# Nanobody mutants against an MGMT family protein

The target is an MGMT family protein from Corynebacterium pygosceleis.

Target sequence: MRRLRRASASIPEGMWASYGDVGAAIGTGARAVGTMLATGAGFTGAHRILRADGTVSEGFRWADDGDDRDPRSLLVAEGVVFTGAGRAARICRMEVDELRALISAPSPPG

Starting nanobody, numbered sequentially: QVQLQESGGGLVQPGGSLRLSCAASGTDFSLNIMGWYRQAPGKERELVASIFSTGRTNYAESVEGRFTISRDNVKNTLYLQMNSLKPEDTAMYYCRDFTAGSWGQGTQVTVSS

Here is the predicted structure of the unmutated complex.
Amino acid sequence: MRRLRRASASIPEGMWASYGDVGAAIGTGARAVGTMLATGAGFTGAHRILRADGTVSEGFRWADDGDDRDPRSLLVAEGVVFTGAGRAARICRMEVDELRALISAPSPPG
Amino acid sequence: QVQLQESGGGLVQPGGSLRLSCAASGTDFSLNIMGWYRQAPGKERELVASIFSTGRTNYAESVEGRFTISRDNVKNTLYLQMNSLKPEDTAMYYCRDFTAGSWGQGTQVTVSS
Repeated sequence: MRRLRRASASIPEGMWASYGDVGAAIGTGARAVGTMLATGAGFTGAHRILRADGTVSEGFRWADDGDDRDPRSLLVAEGVVFTGAGRAARICRMEVDELRALISAPSPPG
Repeated sequence: QVQLQESGGGLVQPGGSLRLSCAASGTDFSLNIMGWYRQAPGKERELVASIFSTGRTNYAESVEGRFTISRDNVKNTLYLQMNSLKPEDTAMYYCRDFTAGSWGQGTQVTVSS
């Protein structure tokens, strides 16, 4: 849980990462990441974790039951580019090495 | 705060070249994810190039092979080299620091036949 919260918070606005790459960066698999997001709370940036094909998971849910924001609309507002097929573009995709670098980076000052 | 200042835009003929610069202040640039967006009148803003802390670069299909993103960590400056320019490249170009959450003010590129 703690490592996943750090990983999801490390994905900046305008970027996305796959469940599999997040899993690899924190030492687990894509299914475990999906389960932890579905059952945990306190995640920042959960909507920036997508299926490897760039689509929002069919099982995606906000932790707060009253939250009905559309994850795709939020990603577009953040500057994530979507292709004509409705998939988040690879130009906006973080890979495992970039995720590991951010997760391992010192906290910003202040 | 992080401040970004673009420069290097202008008027150029098709087939010409321009080099855009984005000077960053108030940040440690070397670990940041950076990119160039463009927006033409009446169109949605699009990301055309990105560069990651690892040095990995990506390009939109429309500019791949013609544009090159790079950075100078000593000068804290991001670059976009634009070659073989086409009229459809006409747009306001914006620098973005994804890590800091900052945008530049933009620089106009006009490719006129």

All structures here are computed, and every gain, loss or neutral effect is a prediction, not a measurement.

## Mutant 1

Are the binder mutations leucine 31 to isoleucine, serine 50 to arginine and arginine 96 to phenylalanine tolerated together?

Result: No, predicted affinity falls sharply. Originally, Leu31 (CDR1) grazes target Leu102, while Ser50 (CDR2) and Arg96 (CDR3) hydrogen-bond to the target backbone, at Ile91 and at Glu13 and Glu78 respectively. The mutant cannot be placed reliably, and no single mutation can be blamed.

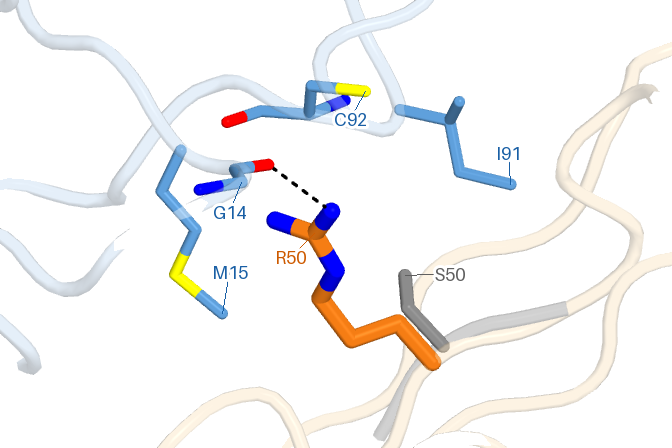
Serine 50 to arginine near target Met15 and Ile91, with the old side chain gray, the new one orange and target residues blue. The close-ups each come from a single predicted structure, whose polar contacts are dashed; a bond that most other predictions lack is treated as absent in the text.

## Mutant 2

Should isoleucine 33 to phenylalanine go into affinity maturation?

Result: No, it is predicted to undermine binding severely. This CDR1 side chain keeps target Met94 but trades Pro12 for Glu98 and Leu102. Binder Ser50 loses its hydrogen bond and Thr54 its packing, suggesting that the bulky ring displaces neighboring CDR2.

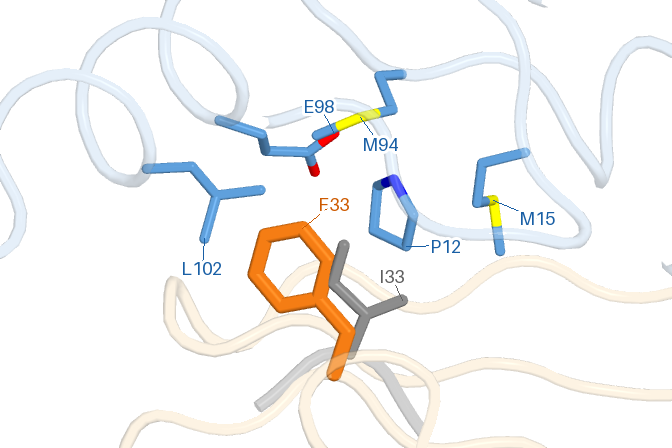
Isoleucine 33 to phenylalanine near target Pro12, Met94, Glu98 and Leu102.

## Mutant 3

With serine 50 to glutamine, would the binder hold on more firmly?

Result: No, far less firmly in the prediction. No dependable complex emerges. Glutamine can also donate hydrogen bonds, but is probably too long for serine's place against the target's Ile91 backbone.

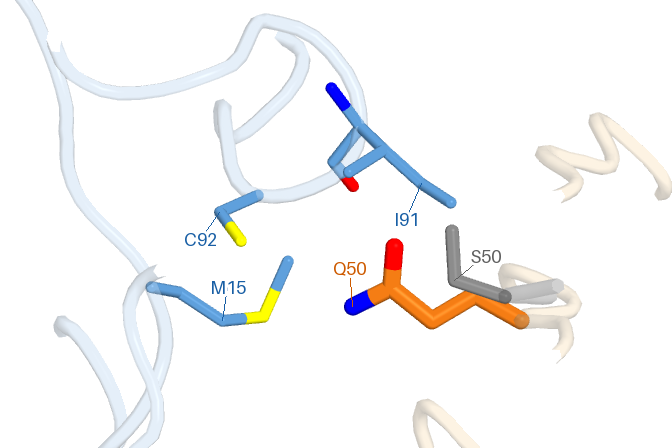
Serine 50 to glutamine near target Met15, Ile91 and Cys92.

## Mutant 4

Could threonine 54 to tryptophan, arginine 56 to tyrosine and tyrosine 59 to glutamate, all in CDR2, boost binding?

Result: No, computed binding drops. Trp54 still hydrogen-bonds to target Glu98, but its packing shifts from Asp97 and Glu98 to Glu95. Tyr56 rests on Glu95, without arginine's salt bridges to Glu95 and Glu98 or its bond to the Arg93 backbone. Position 59 stays peripheral. New packing elsewhere apparently fails to compensate.

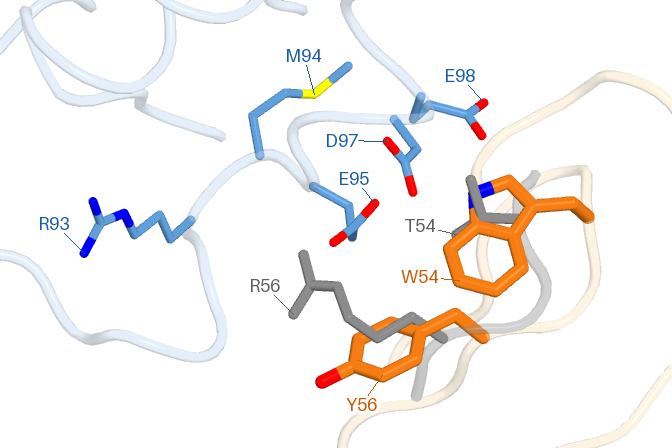
Arginine 56 to tyrosine and threonine 54 to tryptophan near target Glu95, Asp97 and Glu98.

## Mutant 5

Does phenylalanine 98 to isoleucine enhance binding?

Result: No, it greatly reduces predicted binding. The original CDR3 ring lies against target Pro12, Gly14 and Met15; with isoleucine, the binder's position becomes uncertain. This patch seems to need a broad, flat surface as well as hydrophobicity.

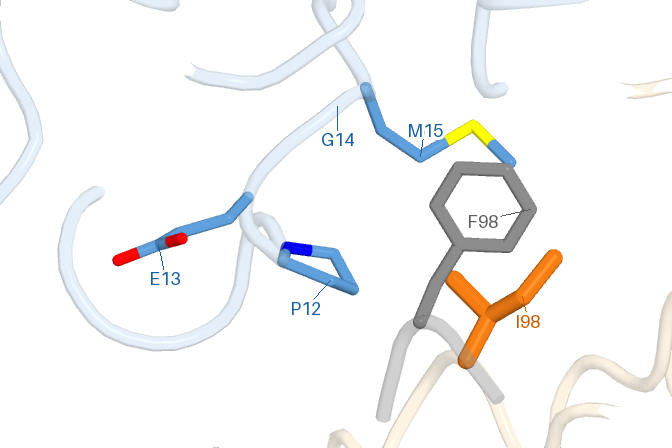
Phenylalanine 98 to isoleucine near target Pro12, Gly14 and Met15.

## Mutant 6

Are serine 50 to leucine, asparagine 58 to aspartate and phenylalanine 98 to leucine tolerated?

Result: No, much predicted affinity is lost. Leu50 replaces a hydrogen bond with packing on target Met15 and Ile91, and Leu98 retains only Met15. Framework Tyr37 loses its bond to the target's Gly79 backbone. Asp58 (CDR2) gains a salt bridge to target Arg90, which does not rescue the combination.

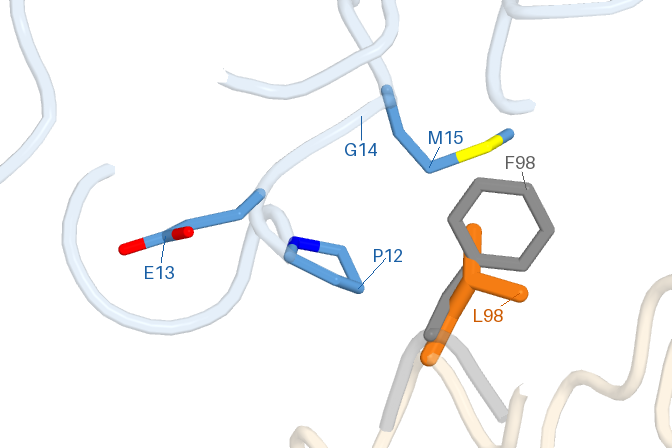
Phenylalanine 98 to leucine near target Pro12, Gly14 and Met15.

## Mutant 7

Should phenylalanine 52 to asparagine, threonine 54 to serine and phenylalanine 98 to tyrosine advance?

Result: No, they are expected to weaken binding drastically. No trustworthy arrangement is found. Asparagine removes the CDR2 ring that covers target Met15, Met94 and Glu98, a plausible cause, though the other mutations may contribute.

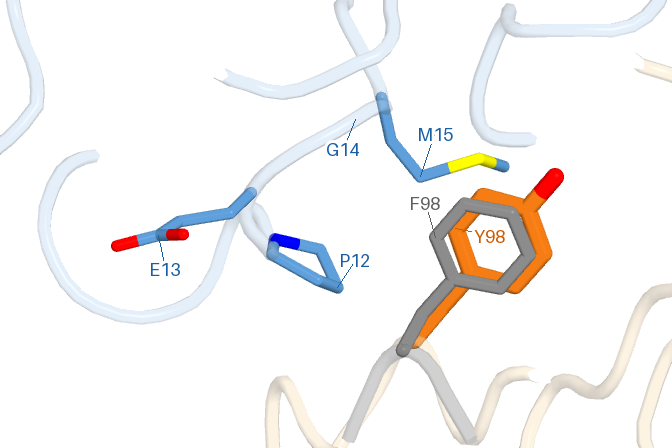
Phenylalanine 98 to tyrosine near target Pro12, Gly14 and Met15.

## Mutant 8

Would arginine 96 to tyrosine give a firmer hold?

Result: No, the modelled hold is far weaker. The mutant has no convincing placement. Arginine's long, branched tip bonds to the target backbone at both Glu13 and Glu78, which a rigid ring with one hydroxyl probably cannot reproduce.

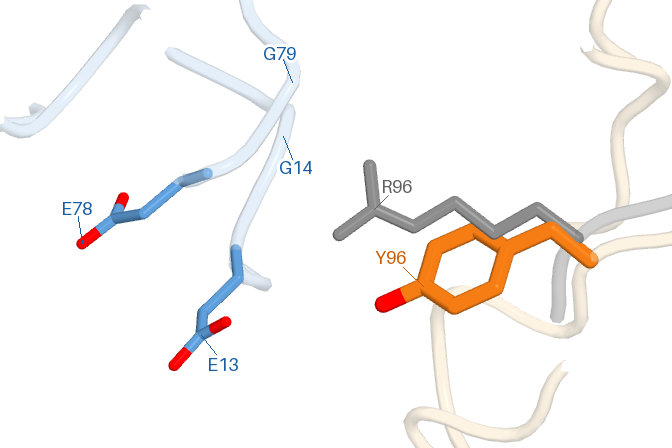
Arginine 96 to tyrosine near target Glu13 and Glu78.

## Mutant 9

Could isoleucine 33 to methionine, serine 50 to threonine and phenylalanine 98 to leucine strengthen binding?

Result: No, predicted binding is much reduced. Met33 loses target Met94, Thr50 only brushes Ile91, and Leu98 again keeps just Met15. Binder Asn58 gains a backbone bond to target Arg90, but those to Gly79 and Glu78 disappear. Conservative swaps can apparently add up to a poor fit.

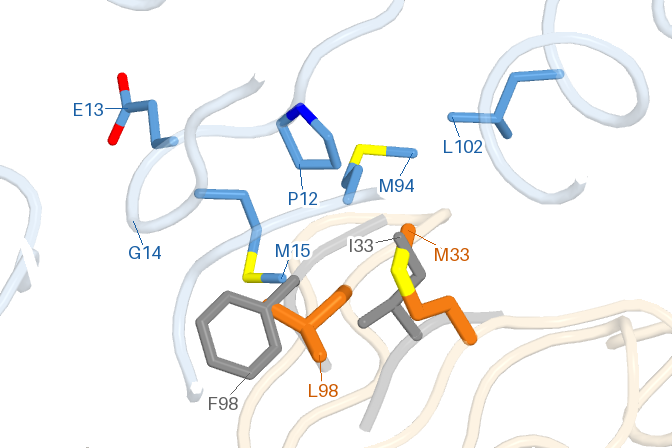
Phenylalanine 98 to leucine and isoleucine 33 to methionine near target Pro12, Met15 and Met94.

## Mutant 10

Does arginine 56 to phenylalanine enhance binding?

Result: No, predicted binding is about the same. The ring keeps the packing on target Glu95 but gives up the salt bridges and backbone bond; binder Ser50 and Thr54 also lose hydrogen bonds. New packing by Ile33 and Phe52 and a bond from Ser53's backbone to target Glu98 may offset this. The mutation is not kept.

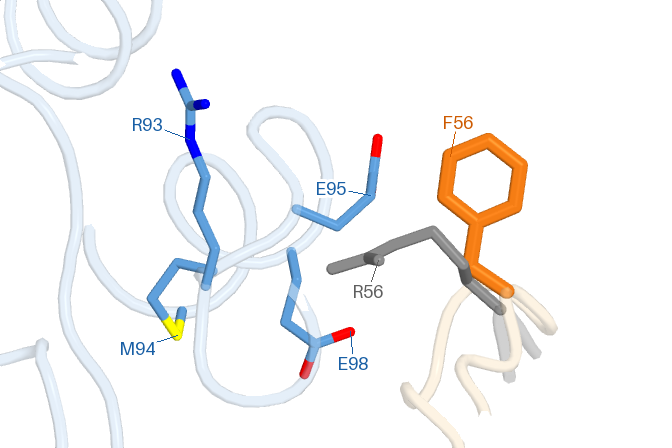
Arginine 56 to phenylalanine near target Arg93, Glu95 and Glu98.

## Mutant 11

Are serine 53 to methionine, arginine 56 to histidine and tyrosine 59 to methionine tolerated?

Result: No, computed affinity declines. Met53's backbone bonds to target Glu98, His56 bonds to Glu95 without salt bridges, and Met59 stays marginal. Binder Thr54 loses its grip on target Asp97 and Glu98, which may explain the decline.

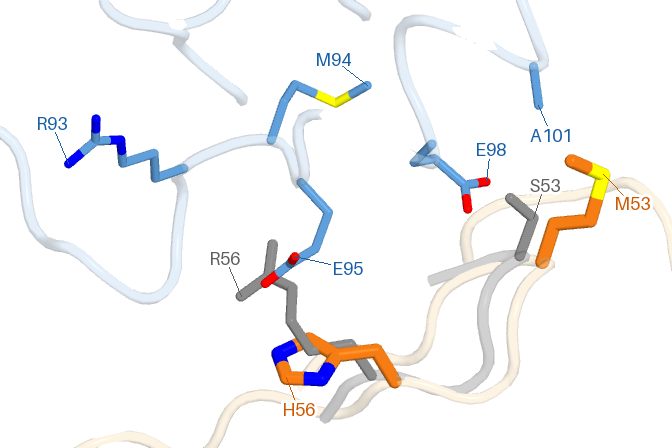
Arginine 56 to histidine and serine 53 to methionine near target Glu95, Glu98 and Ala101.

## Mutant 12

Should phenylalanine 52 to isoleucine go into affinity maturation?

Result: No, it is predicted to damage binding badly. The complex can no longer be modelled with confidence. Isoleucine is hydrophobic but smaller, and probably cannot span target Met15, Met94 and Glu98 as the ring does.

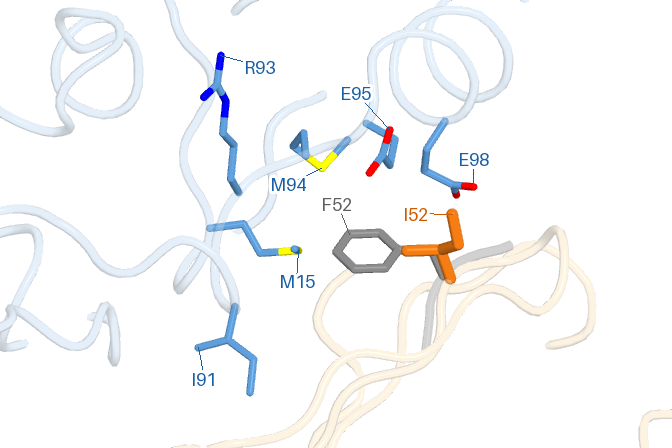
Phenylalanine 52 to isoleucine near target Met15, Met94 and Glu98.

## Mutant 13

With isoleucine 33 to threonine, phenylalanine 52 to tyrosine and threonine 99 to isoleucine, would the binder hold more firmly?

Result: No, it is expected to hold far less firmly. No reliable binding mode appears. Thr99 (CDR3) originally only skims target Pro12. The other mutations put hydroxyls beside target methionines, which may be costly, but their effects cannot be separated.

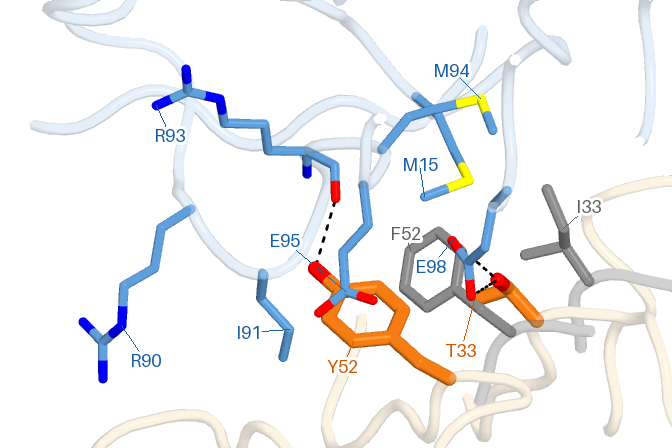
Phenylalanine 52 to tyrosine and isoleucine 33 to threonine near target Met15 and Met94.

## Mutant 14

Could asparagine 58 to glutamate boost binding?

Result: Yes, predicted binding rises. Glu58 keeps the packing on target Ile91 and adds packing and a salt bridge with Arg90, likely thanks to its length and negative charge. Framework Leu47 also gains contact with target Val81. This mutant replaces the starting sequence as the best design so far.

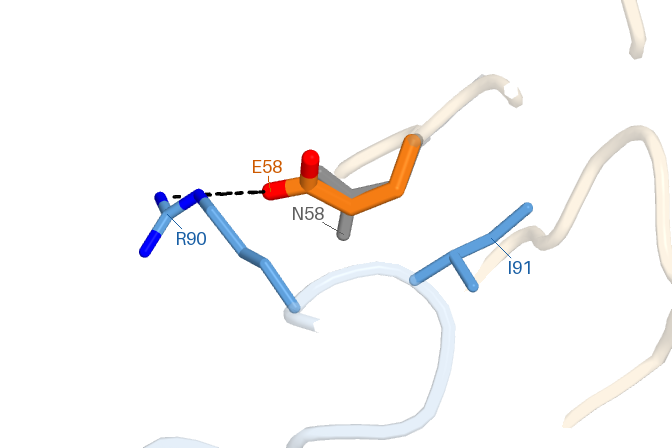
Asparagine 58 to glutamate near target Arg90 and Ile91.

## Mutant 15

Does tyrosine 59 to methionine enhance binding?

Result: No, computed binding is essentially unaltered. Either side chain hardly reaches target Ile91. A close approach between two positive charges, binder Arg56 and target Arg90, disappears without evident benefit. Tyr59 stays.

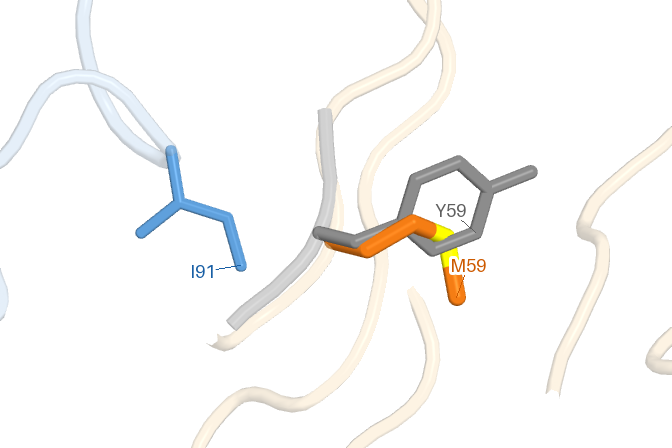
Tyrosine 59 to methionine near target Ile91.

## Mutant 16

Are leucine 31 to phenylalanine, phenylalanine 52 to tyrosine and arginine 96 to asparagine tolerated?

Result: No, predicted affinity drops steeply. The binder's placement is unresolved. Asparagine is probably too short for Arg96's backbone bonds, and Tyr52 alters a ring now touching target Met15, Arg93, Met94 and Glu98. Neither is tested alone.

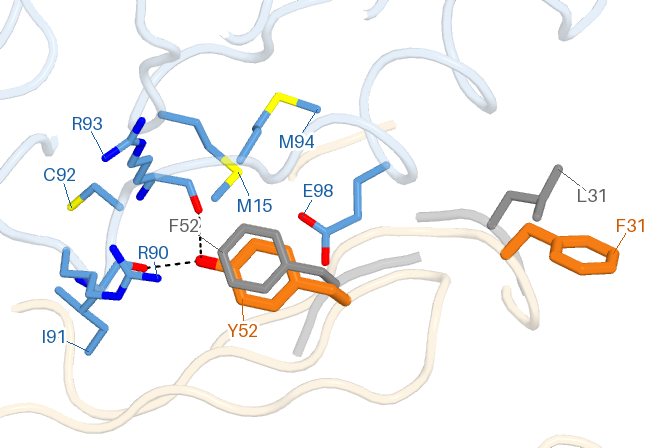
Phenylalanine 52 to tyrosine and leucine 31 to phenylalanine near target Met15, Arg93, Met94 and Glu98.

## Mutant 17

Should leucine 31 to tyrosine, glutamate 58 to tyrosine and phenylalanine 98 to lysine advance?

Result: No, they are predicted to undermine binding heavily. No credible complex forms. Removing the charge that pairs with target Arg90 and the ring that covers Pro12 and Met15 could both contribute.

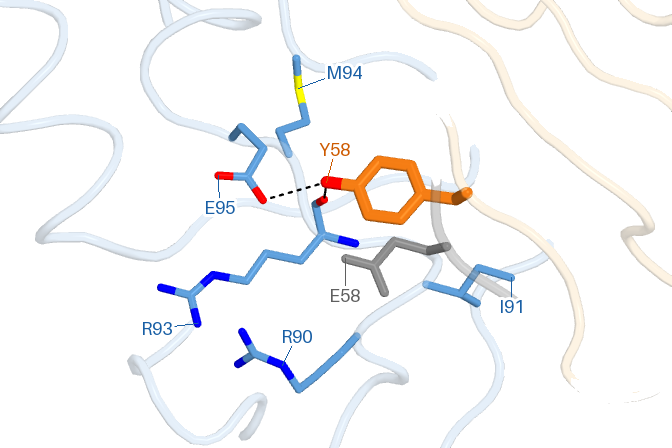
Glutamate 58 to tyrosine near target Arg90 and Ile91.

## Mutant 18

Would leucine 31 to phenylalanine, arginine 56 to phenylalanine and phenylalanine 98 to tyrosine give a firmer hold?

Result: No, the predicted hold is much weaker. The new contacts cannot be determined. Phe56 alone is neutral in mutant 10, so suspicion falls on the other two, although the binder now carries Glu58.

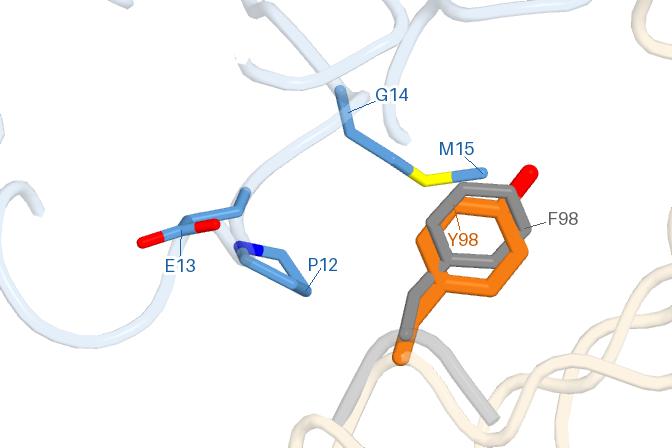
Phenylalanine 98 to tyrosine near target Pro12, Gly14 and Met15.

## Mutant 19

Could aspartate 28 to asparagine, isoleucine 33 to valine and threonine 99 to asparagine boost binding?

Result: Yes, modelled binding improves. Val33 keeps target Met15 and Met94 but releases Pro12, against which Asn99 now packs. Position 28 (CDR1) makes no lasting contact before or after. The rearranged packing may help, but no mutation can be credited individually. All three are kept.

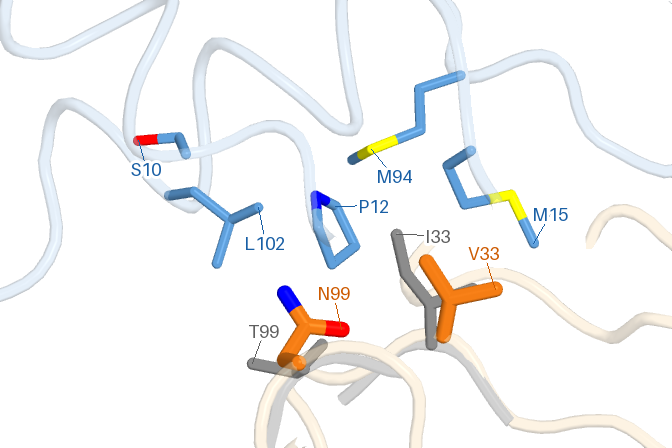
Isoleucine 33 to valine and threonine 99 to asparagine near target Pro12, Met15 and Met94.

## What this target wants

Mutant 19, carrying Asn28, Val33, Glu58 and Asn99, is the best overall, with a confidently modelled interface and far better predicted binding than the start.

Final sequence: QVQLQESGGGLVQPGGSLRLSCAASGTNFSLNVMGWYRQAPGKERELVASIFSTGRTEYAESVEGRFTISRDNVKNTLYLQMNSLKPEDTAMYYCRDFNAGSWGQGTQVTVSS

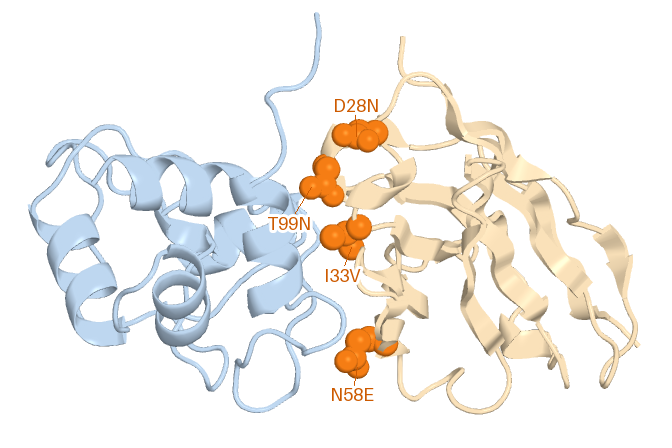
The final complex, with the target pale blue, the binder pale orange and the mutated side chains as orange spheres.

The predictions favor phenylalanine at binder positions 52 and 98, covering the target's Met15, Met94 and Pro12, with a compact hydrophobic residue at 33. They favor Ser50 and Arg96 for hydrogen bonds to the target backbone, and Glu58 opposite target Arg90. Thr54 and Arg56 meet the acidic stretch of target Glu95, Asp97 and Glu98, although position 56 also accepts phenylalanine in the starting design. Framework Tyr37 and Leu47, along with Asn99, complete the interface.

They disfavor bulk at 33 or 50, replacing either key ring with isoleucine, and an aromatic residue at 96. Position 59 appears to offer little.